How does a small helical protein hold on to a surface crowded with positive charge? The site considered here, on the ribonuclease P protein component from Planctomycetales, intersperses arginines and lysines with aromatic and aliphatic side chains, so a partner must accommodate both charged and nonpolar groups. All structures and binding effects described here are computed predictions, not measurements.

Target sequence: MRYGIGNHQRLRKPAEFRRVYDGRVRAGDDRLLVFGLPNDSSVTRFGLSVSRKHGNSVTRSQIKRRLREGFRLTQHELPVGWDLILIPRQGVIANTAEYAKSIRKLAAKLPRKI

Starting binder, a 69-residue minibinder with three helices: EEEEASEAEVERYMNRLMSLMAALEEADDDDEENDEADEELSRLADEAKERFATSDGNGAMLYELAEAL

Co-folded model of the target and the binder:
């Protein structure tokens, strides 16, 4: 009932976002910029940031849904126990599968940058 | 008091951006919009892009974040 993407899998507090950013570990492609840092658990979590520059509220909600679904579809392939921040690039139209591909690729790079 | 980009200035922008990102995540989790946070995030990102465009170190990383926002 509380599966898929539960609240324990989302970054929610400013300090959580700040900790990841302060780690200075990130990777990007033409669709996403991803910051990431190991946490002290076995659960990989994520947070999103989708600006008004992506469009109106309907467009932004669509992007957020595609990112959440992209994470859900790839979560078993990501590094275990990482906090991620997903920031979509402006001016790019991507579907769920394309975001999933970027999430998988970029998250895999992060452990090598530590 | 210095008005130039400094670690303290980068720190202030970072803290505000992180607070706004967290507020937007919370609103999204509640299936709500937060127009004030959306607008302020965009404004601060634009300011950071201009302020730190030629910075090194932490300022350059803040620029990279702001460019994506």
């Amino acid at each position: 009932m509380r599966y898929g993407i539960g609240n324990h899998q989302r970054l929610r507090k400013p300090a959580e976002f700040r900790r990841v950013y302060d780690g200075r570990v990130r990777a990007g492609d033409d669709r996403l910029l991803v910051f990431g840092l190991p946490n002290d658990s076995s659960v990989t979590r994520f947070g999103l940031s989708v600006s008004r520059k992506h469009g109106n509220s309907v467009t932004r909600s669509q992007i957020k849904r595609r990112l959440r679904e992209g994470f859900r579809l790839t979560q078993h392939e990501l590094p275990v126990g990482w906090d991620l921040i997903l920031i979509p690039r402006q001016g790019v139209i991507a579907n769920t599968a394309e975001y999933a591909k970027s999430i998988r690729k970029l998250a895999a790079k992060l452990p090598r940058k530590i | 008091e210095e008005e130039e980009a400094s670690e303290a200035e980068v720190e202030r922008y970072m803290n505000r951006l992180m607070s706004l990102m967290a507020a937007l995540e919370e609103a999204d989790d509640d299936d709500e919009e937060n127009d004030e946070a959306d607008e302020e995030l965009s404004r601060l990102a634009d300011e950071a892009k201009e302020r730190f465009a030629t910075s090194d170190g932490n300022g350059a990383m803040l620029y990279e974040l702001a460019e994506a926002l």

Mutations always refer to the binder. Each mutant is made from, and compared with, the best design so far, called the reference.

## Mutant 1: D28Y, D29S

In helix 1, D28 forms salt bridges with target R10 and R68 and lies against K64, while D29 pairs with target R10 and R12. Replacing both is predicted to impair binding.

Y28 packs against target R10, L48 and K64 and hydrogen bonds to the K64 backbone; S29 hydrogen bonds to target R12. These neutral contacts probably fail to make up for two lost carboxylates in so basic a region.

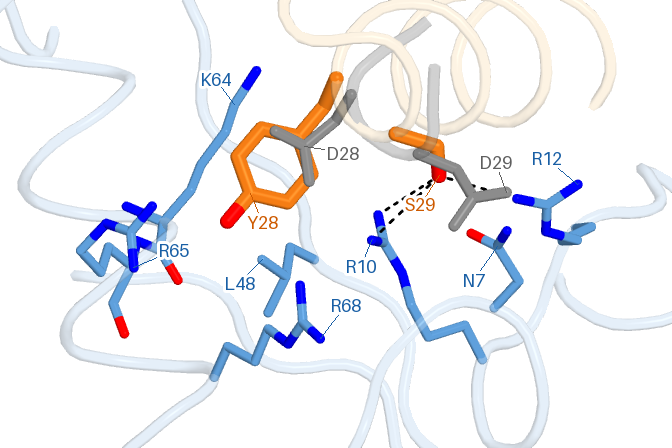
D28Y and D29S near target R10, R12, K64 and R68, with old side chains in gray, new ones in orange and target residues in blue. Only one of the repeated predictions is pictured each time, with dashes for its possible hydrogen bonds; the description keeps to bonds found in a majority of the models.

## Mutant 2: S19T, E25D

Also in helix 1, S19 grazes target P14. E25 pairs with target R10, contacts F17 and G47, and hydrogen bonds to the L48 backbone. Against the reference, predicted binding is a tie.

T19 remains peripheral and D25 reproduces the glutamate's contacts, so the shorter acid appears to reach far enough.

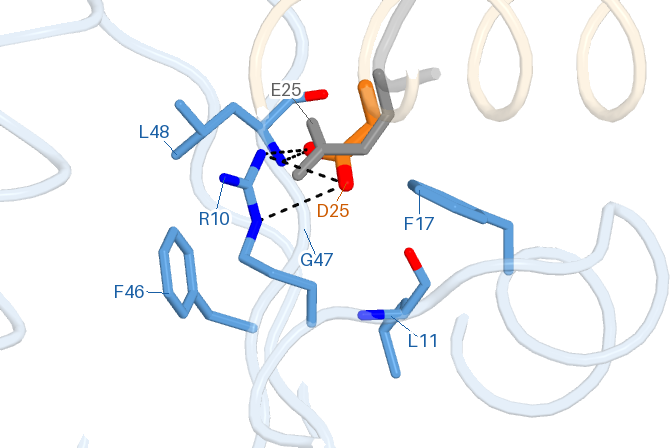
E25D among target R10, F17, G47 and L48.

## Mutant 3: D29E, L62M

D29 bridges target R10 and R12, and L62, in helix 3, makes a backbone hydrogen bond to target Y21. In short, the prediction is better binding, and this mutant becomes the reference.

E29 lies along target R12, keeps that salt bridge and hydrogen bonds to N7. M62 retains the backbone bond and adds side-chain packing on target Y21, which binder M18 now also touches. Fuller coverage of this ring may explain the gain, although the two mutations are not separated here.

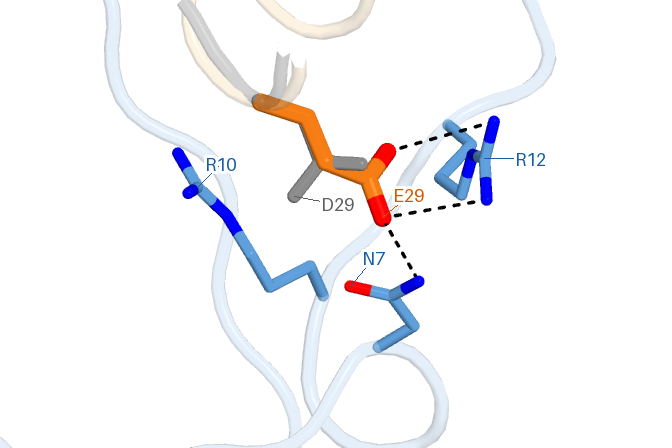
D29E beside target N7, R10 and R12.

## Mutant 4: M14A, N15D

In helix 1, M14 rests on target R18 and Y21, and N15 hydrogen bonds to R18. With both mutations, binding would probably be improved, and both are carried into the reference.

A14 still touches both target residues, while D15 turns the hydrogen bond into a salt bridge. Charge pairing is a plausible cause, but the smaller side chain at 14 may contribute too.

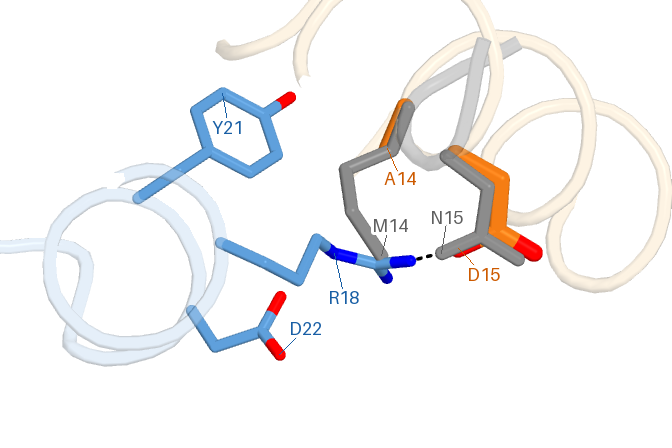
M14A and N15D beside target R18, Y21 and D22.

## Mutant 5: E11D, E25S

E11, in helix 1, pairs with target R18, and E25 contacts target R10, F17, G47 and L48. These mutations are not predicted to move binding.

D11 keeps its salt bridge. S25 gives up the one to target R10, but still touches F17 and hydrogen bonds to the L11 backbone. The charge at 25 seems dispensable, perhaps because binder D28 also engages that arginine.

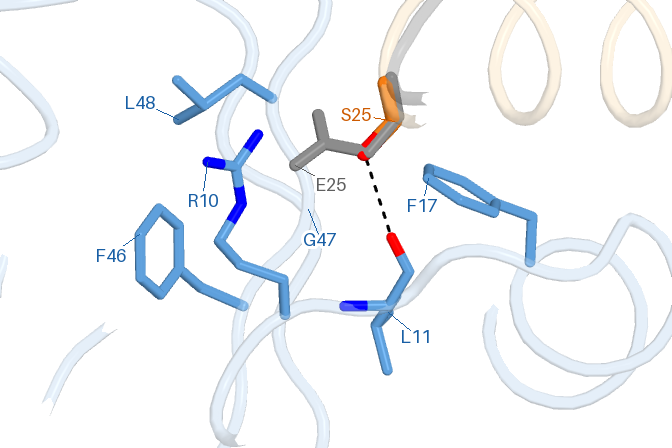
E25S among target R10, L11, F17 and L48.

## Mutant 6: L24V, E26N

Neither L24 nor E26, both in helix 1, makes a steady contact with the target. The predicted advantage goes to the reference.

V24 brushes target V50 and N26 hydrogen bonds to R12, but binder D28 loses its salt bridges to target R10, K64 and R68. Valine and asparagine both favor helices less than the residues they replace, and may disturb this segment.

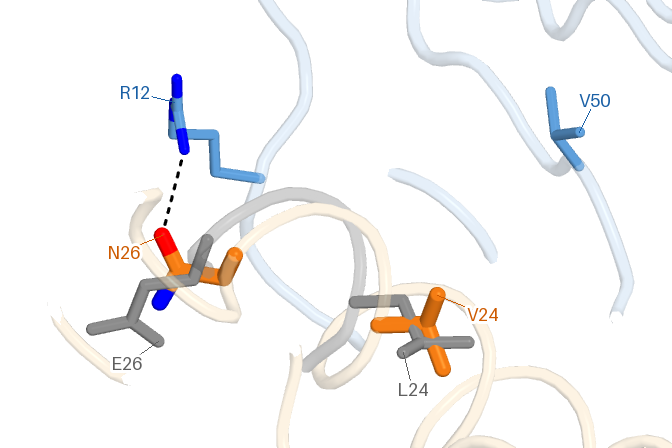
L24V and E26N near target V50 and R12.

## Mutant 7: S19T, A22S

S19 sits at the fringe of target P14, while A22, a turn along helix 1, nestles against target K13, P14 and F17. The computed result is likely no change in binding.

T19 stays marginal. S22 keeps the contacts with target P14 and F17 and exchanges K13 for a hydrogen bond to the R12 backbone, apparently an even trade.

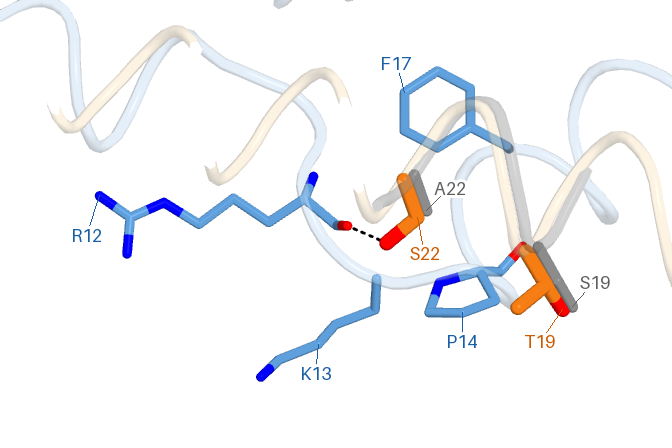
A22S and S19T beside target R12, K13, P14 and F17.

## Mutant 8: D15N, E64Y

D15 pairs with target R18. E64, in helix 3, pairs with R26 and touches L33, both on target strands. If these mutations were made, binding would probably be severely compromised.

N15 falls back to a hydrogen bond, and Y64 lies against target R26 without balancing its charge. Losing two salt bridges, along with binder D28's bridge to target K64, probably accounts for the decline.

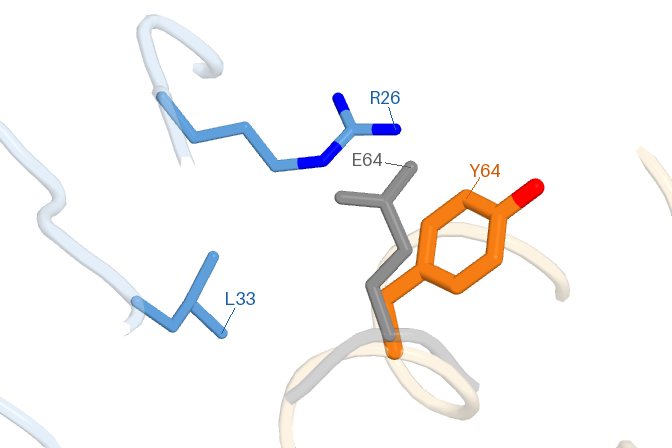
E64Y beside target R26 and L33.

## Mutant 9: D15L, L65R

D15 is a charged partner of target R18, and L65, in helix 3, sits against target Y21 and F35. This pair is predicted to impair binding greatly.

No reliable bound arrangement emerges, so new contacts cannot be assigned. Plausibly, removing an acid and placing a positive charge on an aromatic patch ringed by arginines both work against the interface.

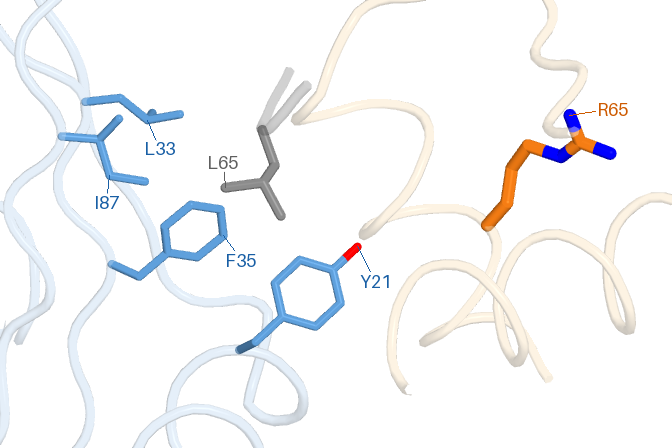
L65R laid onto the reference pose, with target Y21, L33, F35 and I87.

## Mutant 10: A22S, N58D

A22 contacts target K13, P14 and F17, and N58, in helix 3, hydrogen bonds to target R24. Mutant and reference are level in predicted binding.

S22 again bonds to the target R12 backbone, and D58 forms a salt bridge with R24. That loop arginine may be too exposed to solvent for the added charge to pay.

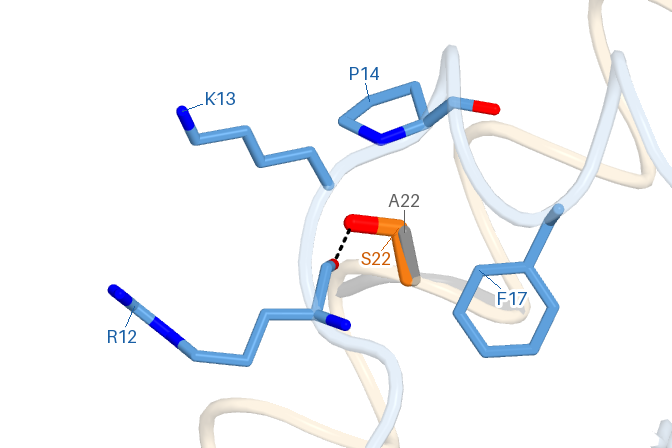
A22S beside target R12, K13, P14 and F17.

## Mutant 11: E25A, M61I

E25 reaches target R10, F17, G47 and L48, while M61, in helix 3, packs among target Y21, R24, R26 and F35. In brief, binding is expected to stay about the same.

A25 retains only target F17, further suggesting that the polar contacts here add little. I61 preserves all of methionine's partners, so another sizable hydrophobe seems to serve.

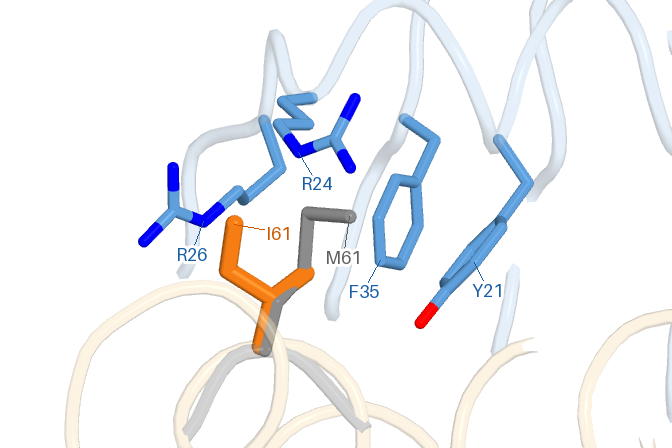
M61I among target Y21, R24, R26 and F35.

## Mutant 12: D15N, E64K

D15 and E64 form salt bridges with target R18 and R26, respectively, and E64 also touches L33. With these substitutions, binding would probably be much weaker.

N15 keeps only a hydrogen bond, and K64 brings a like charge close to target R26. Binder M61 loses contact with target R26, as does binder A68 with target I87. Repulsion is a likely factor, but D15N is shared with mutant 8, so the cost at 64 alone is unknown.

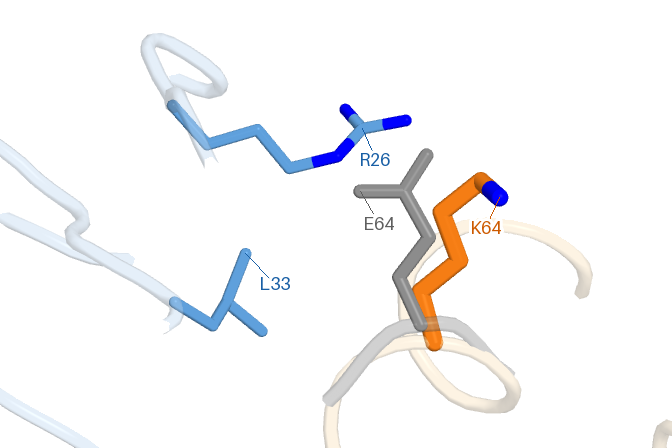
E64K beside target R26 and L33.

## Mutant 13: D30E, M61G

D30, in helix 1, has no steady target partner, whereas M61 contacts target Y21, R24, R26 and F35. The mutations are predicted to weaken binding sharply.

E30 likewise stays clear of the target, and G61 only skims Y21 and R26. Glycine is the likelier cause, since it removes the packing that isoleucine preserved and may loosen helix 3.

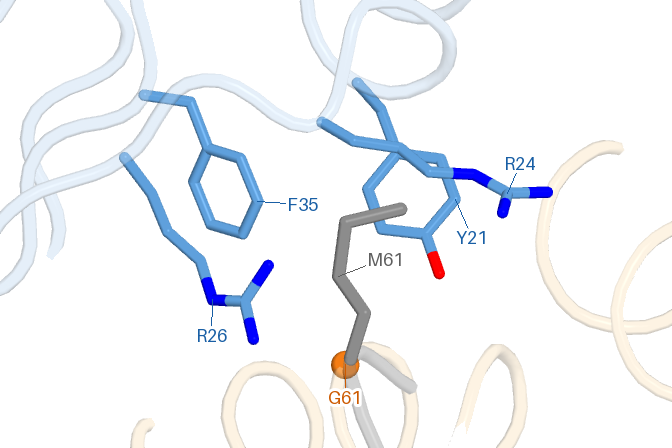
M61G among target Y21, R24, R26 and F35.

## Mutant 14: S19F, L65W

S19 hardly reaches target P14, and L65 rests on target Y21 and F35. In predicted binding, the reference holds a large advantage.

F19 remains peripheral. W65 keeps both aromatic partners, extends to target S49, I85 and I87, and hydrogen bonds to S49. However, the backbone bond from binder M62 to target Y21 disappears, as do salt bridges from binder D28 and D35 to target K64 and R52. The bulky indole may shift the binder out of its fit.

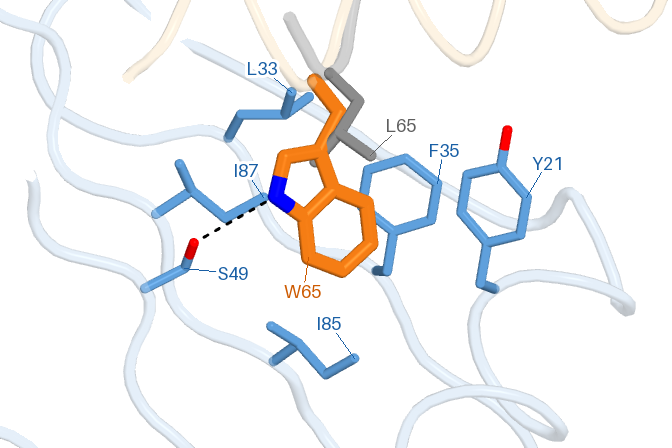
L65W among target Y21, F35, S49, I85 and I87.

## Mutant 15: D46P, L65A

D46, in helix 2, pairs with target K53, and L65 covers target Y21 and F35. The prediction, in short, is far worse binding.

The complex cannot be modelled with confidence. Proline removes a charge and may break helix 2, while alanine probably leaves the aromatic patch underfilled; either could be responsible.

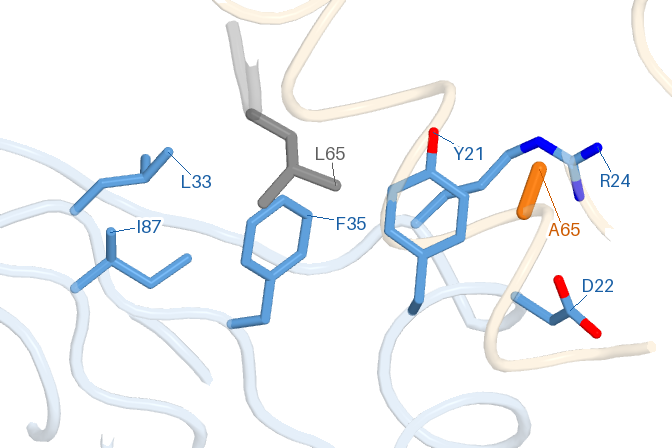
L65A laid onto the reference pose, with target Y21, L33, F35 and I87.

## Mutant 16: E29D, N58D

E29 lies against target R10 and R12 and pairs with the latter, while N58 hydrogen bonds to target R24. With both changed to aspartate, binding would probably be unaffected.

D29 bridges both target R10 and R12, and D58 pairs with R24. Either acid thus appears adequate at 29, which hints that L62M supplied the gain in mutant 3.

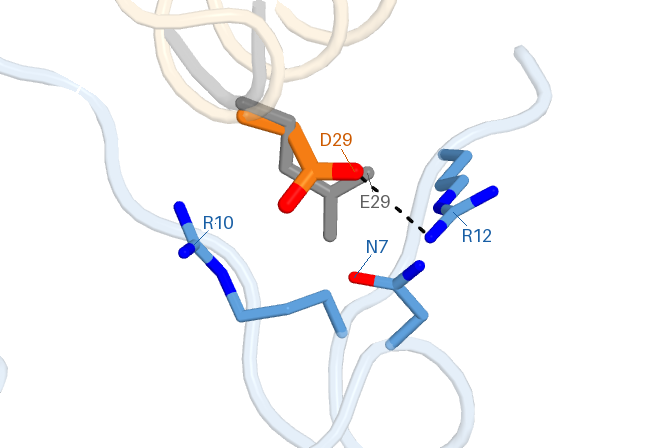
E29D beside target N7, R10 and R12.

## The best design

The overall best is mutant 4, which carries M14A, N15D, D29E and L62M. It is predicted to bind far better than the starting design, with a confidently modelled interface.

Final sequence: EEEEASEAEVERYADRLMSLMAALEEADEDDEENDEADEELSRLADEAKERFATSDGNGAMMYELAEAL

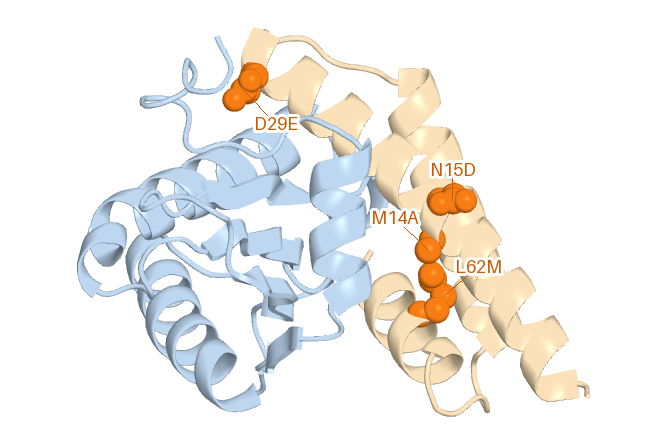
The final complex, with the target in pale blue, the binder in pale orange and the side chains that differ from the start as orange spheres.

## What the target wants

The predictions favor a nonpolar center bordered by acids. Binder M18, M21 and A22 cover target F17, while binder 61, 62 and 65 gather around target Y21 and F35. The preferred residues are methionine or isoleucine at 61, methionine at 62 and leucine at 65, with alanine sufficient at 14. Around them, the models favor carboxylates at 15 for target R18, at 28 and 29 for target R10, R12, K64 and R68, and at 64 for target R26. Because mutations came in pairs, these individual preferences are inferences.

Binder positions 11 and 29 accept either acid, 22 accepts alanine or serine, 25 tolerates loss of its charge, and an acid at 58 brings no clear gain. The predictions argue against removing the other acids above, facing target arginines with positive charge, emptying position 61, changing the size of 65 markedly, or introducing helix-weakening residues, even where they add contacts.